# Nanobody replacements against a response regulator

Target, a response regulator: MSYGDLLSEEELLALDEIVRIPHGHPGVLLVDADGAARDVLATRLLDQGIACATVADGEQALALLLERPGLGLLVTALPTHDSLALVRQVRQSARATLPAIILSADADVQDAIDALHLKVLDFLLQPVDPSVLVTLIRNEIGAPPKKPPRRRGRPGEDARRERMTLVSA

Starting binder, a nanobody: EVQLVESGGGLVQPGGSLRLSCAASGFSFGFYDMSWVRQAPGKGLEWVATISDIRGKTDYVDSVKGRFTISRDNAKKSLYLQMNSLRAEDTAVYYCAKLSFRRDDIDYRGQGTLVTVSS

Structure prediction before any mutation:
């Protein structure tokens, strides 16, 4: 007999509320410097049962992802290279396996290749049909959680990019 | 709009010191490698130093190692170059440069600040 058998389901739910243990699916972090567009999208996602935290820039986004492990999905609509740079920073952080969706207004083929190498969940051209985005989010949120993220630690990747920077400068 | 504004240049005697500053705006400053490059009169652009994004790794051209120190303050969106033991051959216009996301080219540079090292 487990310890759970000592309490009714209603008592367990009441205990969770007292200690403020969150329930439900992982939260979404939505990043967009355009406050009006960001608020419209967050409202439409909320209407579909998807609660978002929102920030306006990539540095705030990274800080919040590191502070709040309950944020389980990144959606970024920053300018394409800033979105790619944000995901690259996430891949180099303690949240290295965090799923990410990029919404882009102006991507080229090389940007899409960079997104694939960064293992983004999806790379969508704006304007995005909100129903497509809702489907993608629900597919990710509805899936069982994967194993916890491993630390980033691939030696030499930053060194290759520093060497390329030195050559092109 | 990306903007990079250099300051701190001037006339200094050999052996002297200067500190250059660069104020950055219009992009996610902490996510990009930043460089100082310089152009001596009648010469091409020469790479001087690079500092990586939020990890802060630095690299320098051999001629300035031990004399120059590159640094950044991501909260202030500012890039710095401390130049010590200045020599006449350091005379140049110094530019703050934002490197591309792919770190293979300079995306933007400022208007530059003139450093003259003369006795």
């Amino acid at each position: 007999m487990s310890y759970g058998d000592l309490l009714s389901e209603e008592e367990l739910l009441a205990l969770d509320e007292i200690v403020r243990i969150p329930h439900g699916h992982p939260g979404v972090l939505l990043v967009d410097a355009d406050g009006a567009a960001r608020d419209v999208l967050a409202t439409r996602l909320l209407d579909q049962g998807i609660a978002c935290a929102t920030v306006a820039d990539g540095e705030q986004a990274l800080a919040l992802l590191l502070e709040r492990p309950g944020l389980g999905l990144l959606v970024t609509a920053l300018p394409t290279h800033d979105s790619l740079a944000l995901v690259r920073q996430v891949r180099q952080s303690a949240r290295a396996t965090l799923p990410a969706i990029i919404l882009s207004a102006d991507a080229d083929v090389q940007d899409a290749i960079d997104a694939l190498h960064l293992k983004v969940l999806d790379f969508l051209l704006q304007p995005v049909d909100p129903s497509v985005l809702v489907t993608l989010i629900r597919n990710e949120i509805g899936a069982p959680p994967k194993k916890p993220p491993r630390r980033r630690g691939r030696p030499g990747e930053d060194a290759r990019r520093e060497r390329m920077t030195l050559v092109s400068a | 709009e990306v903007q990079l504004v250099e300051s701190g240049g001037g006339l200094v005697q050999p052996g002297g010191s200067l500190r250059l500053s660069c104020a950055a705006s219009g992009f996610s400053f902490g996510f990009y490698d930043m460089s100082w490059v310089r152009q001596a009169p009648g010469k091409g652009l020469e790479w001087v130093a690079t500092i990586s994004d939020i990890r802060g790794k630095t690299d320098y051209v051999d001629s300035v190692k031990g004399r120059f120190t590159i640094s950044r303050d991501n909260a202030k969106k500012s890039l710095y170059l401390q130049m010590n033991s200045l020599r006449a051959e350091d005379t140049a216009v110094y530019y703050c440069a934002k490197l591309s996301f792919r770190r293979d080219d300079i995306d933007y540079r400022g208007q530059g600040t003139l450093v003259t090292v003369s006795s």

The site was a largely helical surface of the target. Numbering here runs sequentially along each chain, not by an antibody scheme. All structures were modelled, and the effect of each replacement on binding was computed rather than measured.

In the binder's CDR1 loop, Phe31 lay against target Gly58, Glu59, Leu62, Ala85, Leu86 and Gln89, while Ser28 and Tyr32 hydrogen-bonded to target Asp82. CDR2 met target Gln89, and the binder's framework Lys77 formed a salt bridge with target Glu59. From CDR3, Phe101 rested on the target helix carrying His81 and Arg88, and Arg102 reached an acidic patch around target Asp111 and Asp114.

Each trial was made from, and compared with, the best design so far, called the parent sequence.

## CDR3 and its neighbouring loops

Trial 1 combined Asp53Ala and Phe101Ile. If tested, the pair was expected to come out far behind the parent sequence. Binder Asp53 had hydrogen-bonded to target Gln89, and binder Phe101 had covered target His81, Leu84, Ala85, Arg88 and Asp114. The variant could not be placed reliably on the target. Alanine lacks a polar side chain and isoleucine lacks a flat ring, so either loss may have mattered.

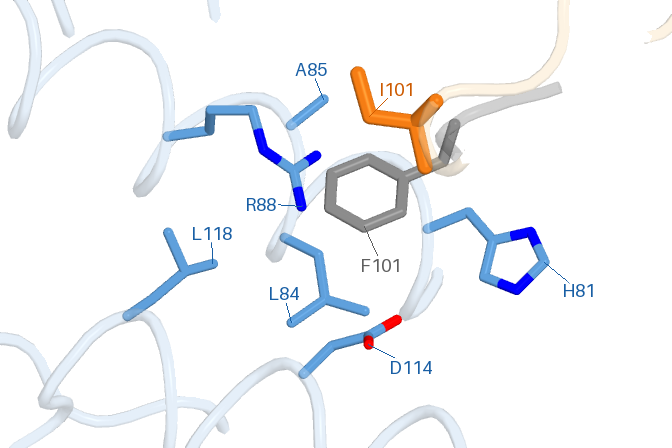
Binder Phe101Ile beside target His81, Leu84, Ala85 and Arg88, with the old side chain gray, the new one orange and target residues blue. Only one of the repeated predictions is pictured each time, with dashes for its possible hydrogen bonds; only those that persist from model to model count as bonds in the text.

Trial 2 made Ser52Tyr and Arg102Phe, and the computed binding verdict was much worse. Binder Ser52 had no lasting target contact, whereas Arg102 had lain against target Gln110 and formed salt bridges with Asp111 and Asp114. No dependable model of the complex emerged. Removing a positive charge from an acidic patch was a plausible cause, though the bulkier tyrosine could also have disturbed CDR2.

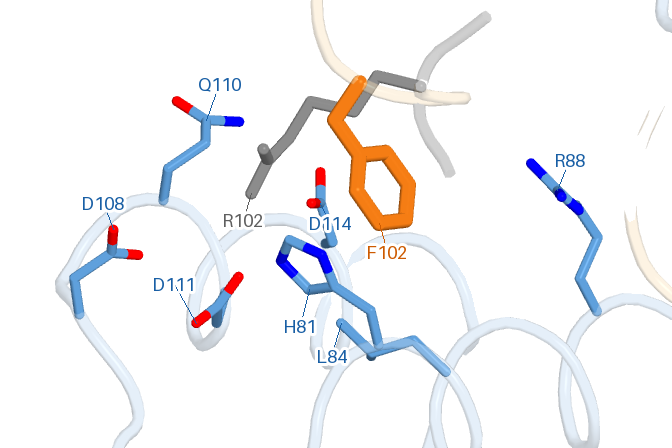
Binder Arg102Phe, overlaid on the parent pose, near target Gln110, Asp111 and Asp114.

In the Leu99Tyr and Arg103His variant of trial 3, predicted recognition of the target was far poorer than in the parent sequence. Binder Leu99 had not steadily touched the target, and Arg103 had sat near the like charge of target Arg88. Easing that repulsion might have been expected to help, so the old contacts did not explain the result, and the new ones were uncertain.

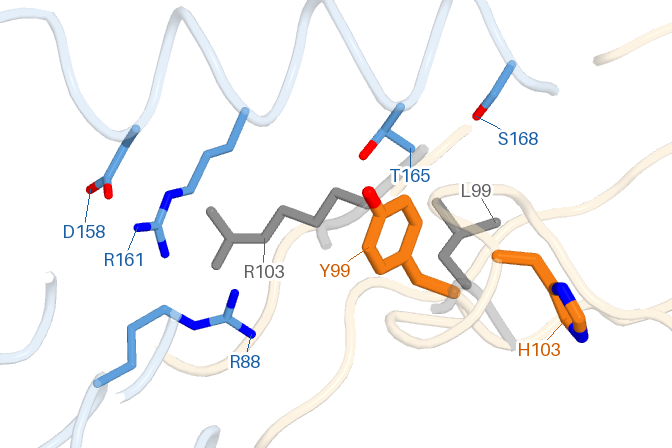
Binder Arg103His and Leu99Tyr, overlaid on the parent pose, with target Arg88, Asp158 and Arg161.

Trial 4 put Tyr32Trp and Phe101Thr on the target: a large predicted impairment. Binder Tyr32 had hydrogen-bonded to target Asp82 and the backbone of His81. The variant's position was unresolved. Tryptophan is larger and has no hydroxyl, while threonine offers little of the nonpolar surface that binder Phe101 had laid against the helix. Their effects could not be separated.

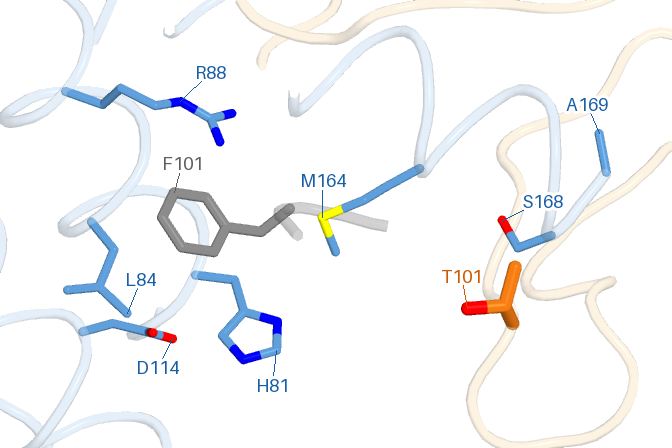
Binder Phe101Thr, overlaid on the parent pose, near target His81, Leu84, Arg88 and Asp114.

Trial 5, Ser100Gly with Phe101Ile, was flagged as much looser than the parent sequence in the prediction. Binder Ser100 had no stable partner on the target, and the variant found no convincing fit. This echoed the other losses of the ring at binder position 101, although glycine might also have made the loop too flexible.

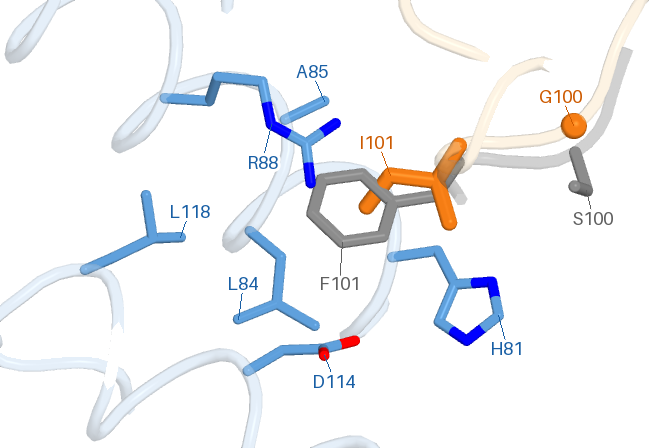
Binder Phe101Ile and Ser100Gly with target His81, Leu84, Ala85 and Arg88.

## CDR1 around target Asp82

Trial 6 introduced Ser28Thr and Tyr32Phe. Binding-wise, the variant was predicted to be about unchanged, and it was not kept. Binder Thr28 preserved the hydrogen bond to target Asp82, added a backbone one, and touched target Gly58 and Glu59. Binder Phe32 gave up the tyrosine's hydrogen bonds and rested against target Asp82 and Ala85. Either that hydroxyl mattered little, or gains and losses cancelled.

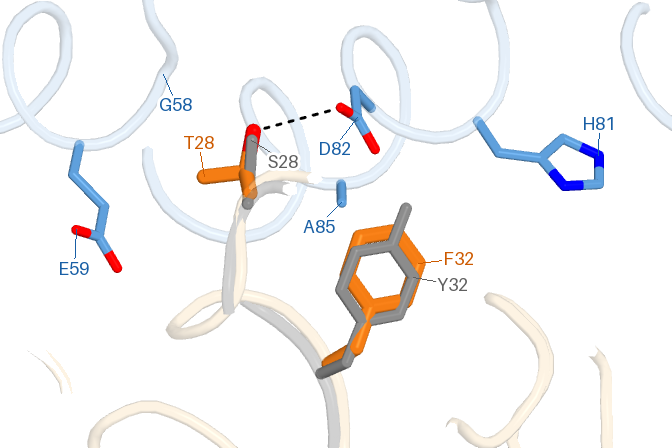
Binder Ser28Thr and Tyr32Phe with target Gly58, Glu59, His81, Asp82 and Ala85.

Trial 7 paired Ser28Tyr with Tyr32Phe. If tested, this variant was expected to come out ahead of the parent sequence. In place of serine's hydrogen bond to target Asp82, binder Tyr28 spread across target Asp57, Gly58, Glu59 and Asp82 and hydrogen-bonded to the Gly58 backbone. Binder Phe32 touched target Ala85.

Elsewhere, binder Asp53 gained a hydrogen bond to target Gln92, and binder Arg103 settled against target Arg88. Binder Gly30 lost its backbone hydrogen bond to target Glu59, and binder Phe31 left target Leu62.

Only position 28 differed from trial 6, which pointed to the tyrosine. Target Gly58, having no side chain, probably left room for a ring to approach the backbone. Both replacements were carried forward.

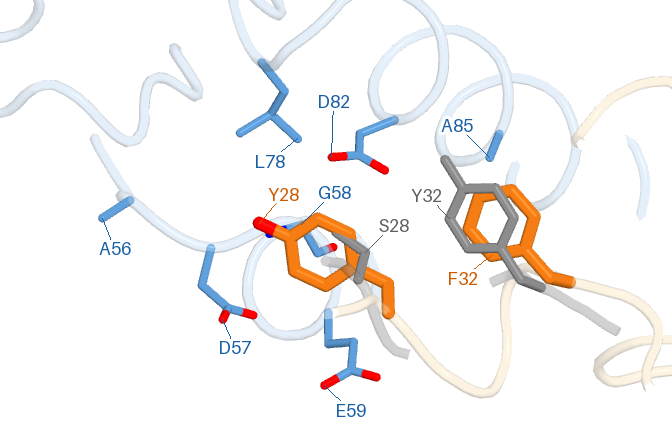
Binder Ser28Tyr and Tyr32Phe with target Asp57, Gly58, Glu59, Asp82 and Ala85.

## The target's Arg88 helix and acidic patch

For Phe32Met with Arg102Tyr in trial 8, the predicted verdict was sharply worsened binding. Binder Phe32 had contacted target Ala85, and binder Arg102 had paired with target Asp111 and Asp114. The new contacts could not be trusted. Tyrosine can donate a hydrogen bond but cannot supply arginine's charge, which fitted trial 2, though the flexible methionine may have contributed.

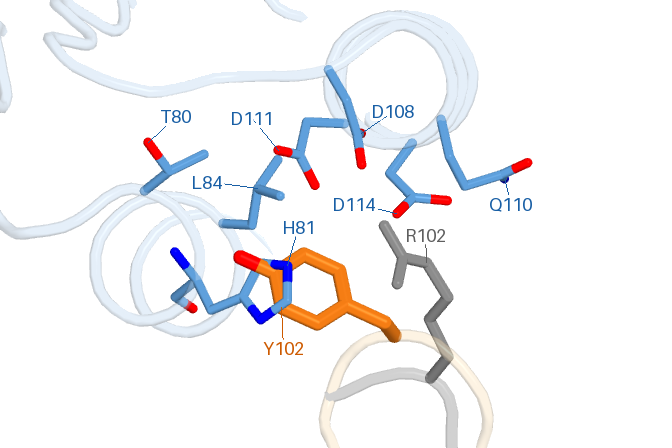
Binder Arg102Tyr, overlaid on the parent pose, near target Asp108, Gln110, Asp111 and Asp114.

In the Arg55Ser and Phe101Tyr variant of trial 9, modelled recognition of the target was improved over the parent sequence. Binder Arg55 had leaned on target Gln92, while Ser55 made no persistent contact. Binder Tyr101 kept all of phenylalanine's partners, including the backbone hydrogen bond with target Arg88. Binder Gly30 gained a backbone hydrogen bond to target Gln89, and binder Ile54 reached target Gln92 as binder Asp53 lost its bond there.

Keeping a ring at 101 apparently preserved the packing, but the gain could not be assigned to either replacement alone. Both joined the parent sequence.

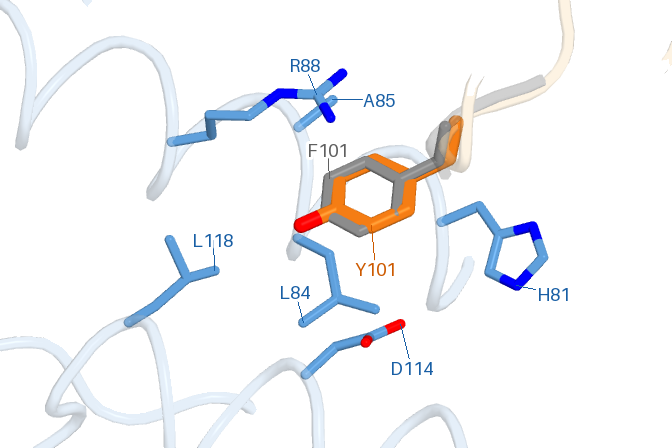
Binder Phe101Tyr with target His81, Leu84, Ala85, Arg88 and Asp114.

Trial 10 set Phe32Gln and Arg103Trp against the target: a severe impairment was predicted. Binder Phe32 had rested on target Ala85 and binder Arg103 on target Arg88, and the variant had no well-defined placement. Polar glutamine may have suited the alanine poorly, or tryptophan may have been too bulky. As in trial 3, removing the like charge brought no evident benefit.

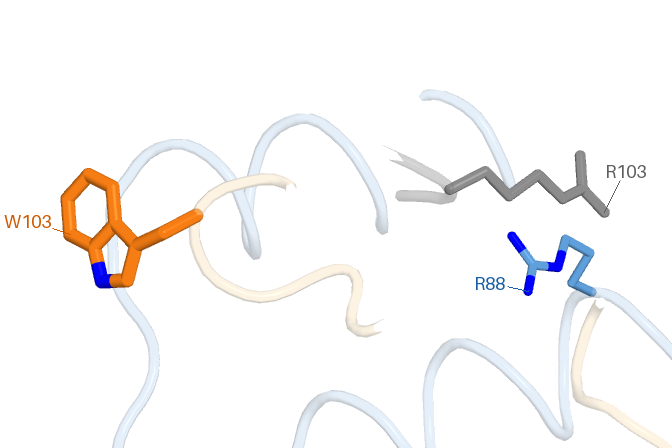
Binder Arg103Trp, overlaid on the parent pose, beside target Arg88.

Trial 11, Ile54Val with Arg102Ser, was flagged with a prediction of far looser binding. In the parent sequence, Ile54 touched target Gln89 and Gln92, and Arg102 now formed salt bridges with target Asp108 as well as Asp111 and Asp114. No reliable complex resulted. Short, neutral serine presumably could not serve that patch, and valine also trimmed the surface offered to the glutamines.

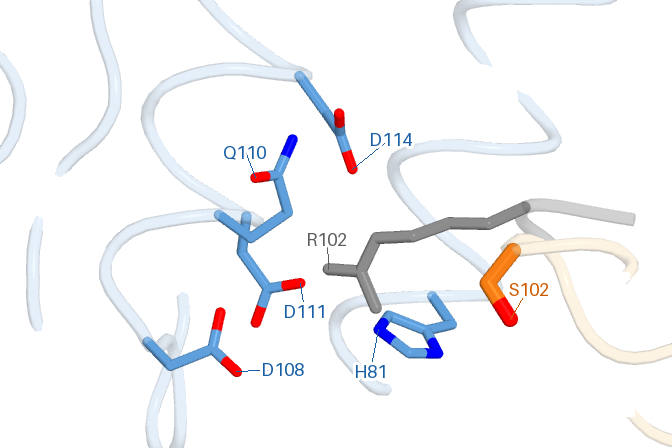
Binder Arg102Ser, overlaid on the parent pose, near target Asp108, Asp111 and Asp114.

## CDR1 around target Gly58

Trial 12 made Tyr28Leu and Phe31Leu. Binding-wise, the variant was computed to be heavily impaired. Binder Tyr28 had covered target Asp57, Gly58, Glu59, Leu78 and Asp82, and binder Phe31 had spanned from target Gly58 and Glu59 to Ala85, Leu86 and Gln89. The variant's fit remained uncertain. Leucine is also hydrophobic, so ring size or shape seemed to matter at one or both positions.

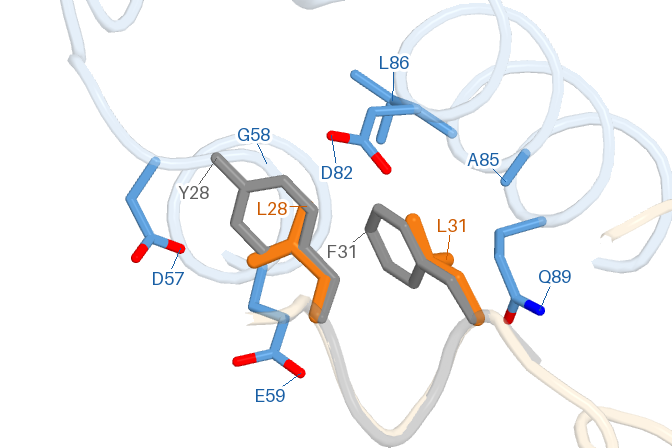
Binder Phe31Leu and Tyr28Leu, overlaid on the parent pose, with target Gly58, Glu59, Ala85 and Gln89.

Trial 13 combined Tyr28His and Ile54His. If tested, it was expected to fall far behind the parent sequence. With no trustworthy structure, the explanation was tentative. Histidine offered a smaller ring near target Gly58, and a more polar one where binder Ile54 had met target Gln89 and Gln92.

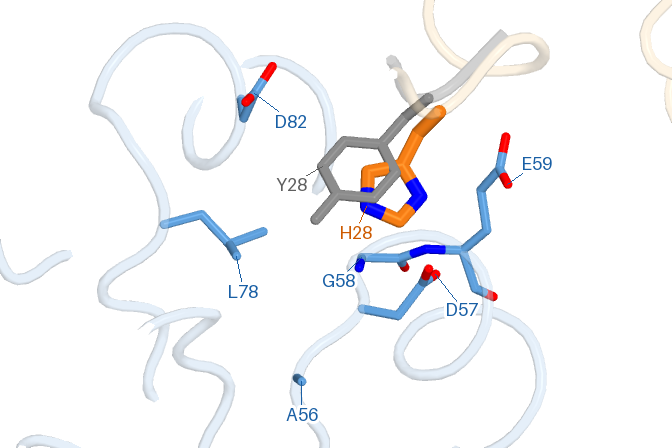
Binder Tyr28His, overlaid on the parent pose, near target Asp57, Gly58, Glu59 and Asp82.

For Tyr28His with Asp53Thr in trial 14, the computed binding verdict was again much worse. Yet binder His28 retained the tyrosine's contacts and added hydrogen bonds to target Asp57 and Asp82. Binder Thr53 still hydrogen-bonded to target Gln89, but lost the salt bridge with target Arg88 that Asp53 made in this parent sequence. That lost charge pair was the most visible explanation, although a cost from histidine could not be excluded.

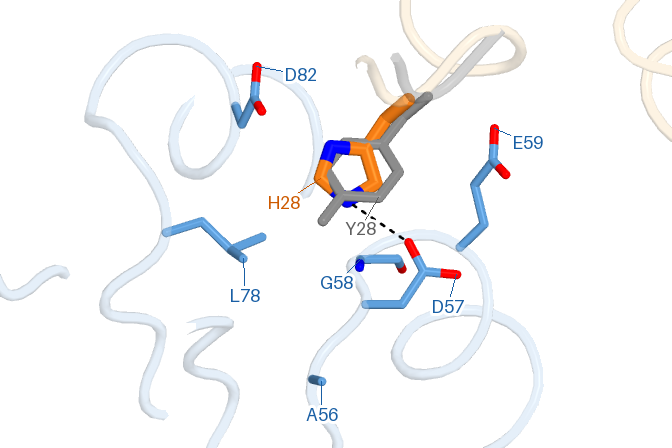
Binder Tyr28His with target Asp57, Gly58, Glu59, Leu78 and Asp82.

Trial 15 tried Tyr28Leu and Arg103Gly on the target: a major predicted impairment. The variant took no clear position. Leucine lacked the ring and hydroxyl that binder Tyr28 had presented to target Gly58. Glycine removed the side chain that had lain against target Arg88 and may have loosened CDR3.

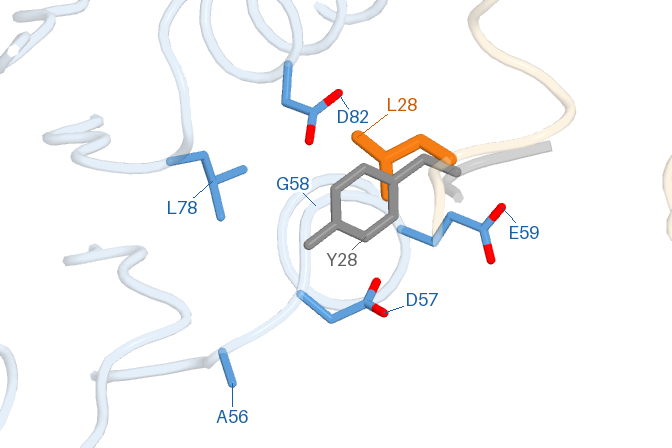
Binder Tyr28Leu with target Asp57, Gly58, Glu59, Leu78 and Asp82.

## The whole interface

The best design came from trial 9 and carried Ser28Tyr, Tyr32Phe, Arg55Ser and Phe101Tyr. Its predicted binding was far better than that of the starting design, and its interface was modelled with moderate confidence.

Final binder: EVQLVESGGGLVQPGGSLRLSCAASGFYFGFFDMSWVRQAPGKGLEWVATISDISGKTDYVDSVKGRFTISRDNAKKSLYLQMNSLRAEDTAVYYCAKLSYRRDDIDYRGQGTLVTVSS

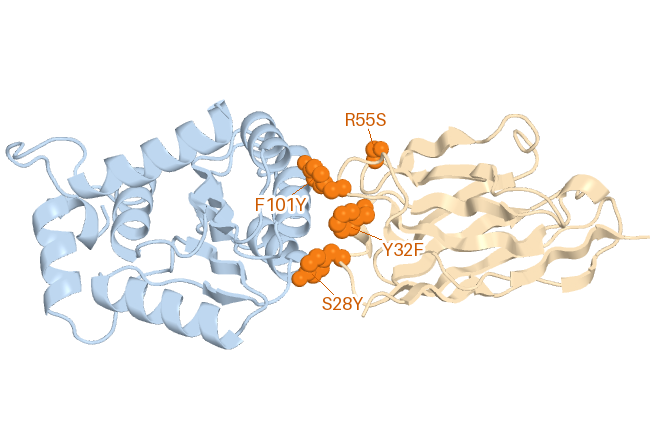
The final complex, with the target pale blue, the binder pale orange and side chains that differ from the start as orange spheres.

The predictions favored aromatic rings at the centre of the interface. The best-supported choice was tyrosine at binder position 28, over target Gly58. Binder Phe31 and Phe32 lay around target Ala85, and position 101 accepted phenylalanine or tyrosine against the same helix.

Around those rings, the predictions favored complementary charges: binder Arg102 for target Asp108, Asp111 and Asp114, and binder Asp53 for target Arg88. Binder Ile54 supplied nonpolar contact with target Gln89 and Gln92. Binder Lys77 paired with target Glu59 but was never varied.

They disfavored variants with a non-aromatic side chain replacing a ring at binder position 28, 31, 32 or 101, or a neutral one at 53 or 102. Variants that replaced Ile54 or Arg103 also fared badly, despite the latter's like-charged neighbour. Because every trial changed two residues, these cautions were strongest where they recurred with different partners, notably for the ring at 101 and the positive charge at 102.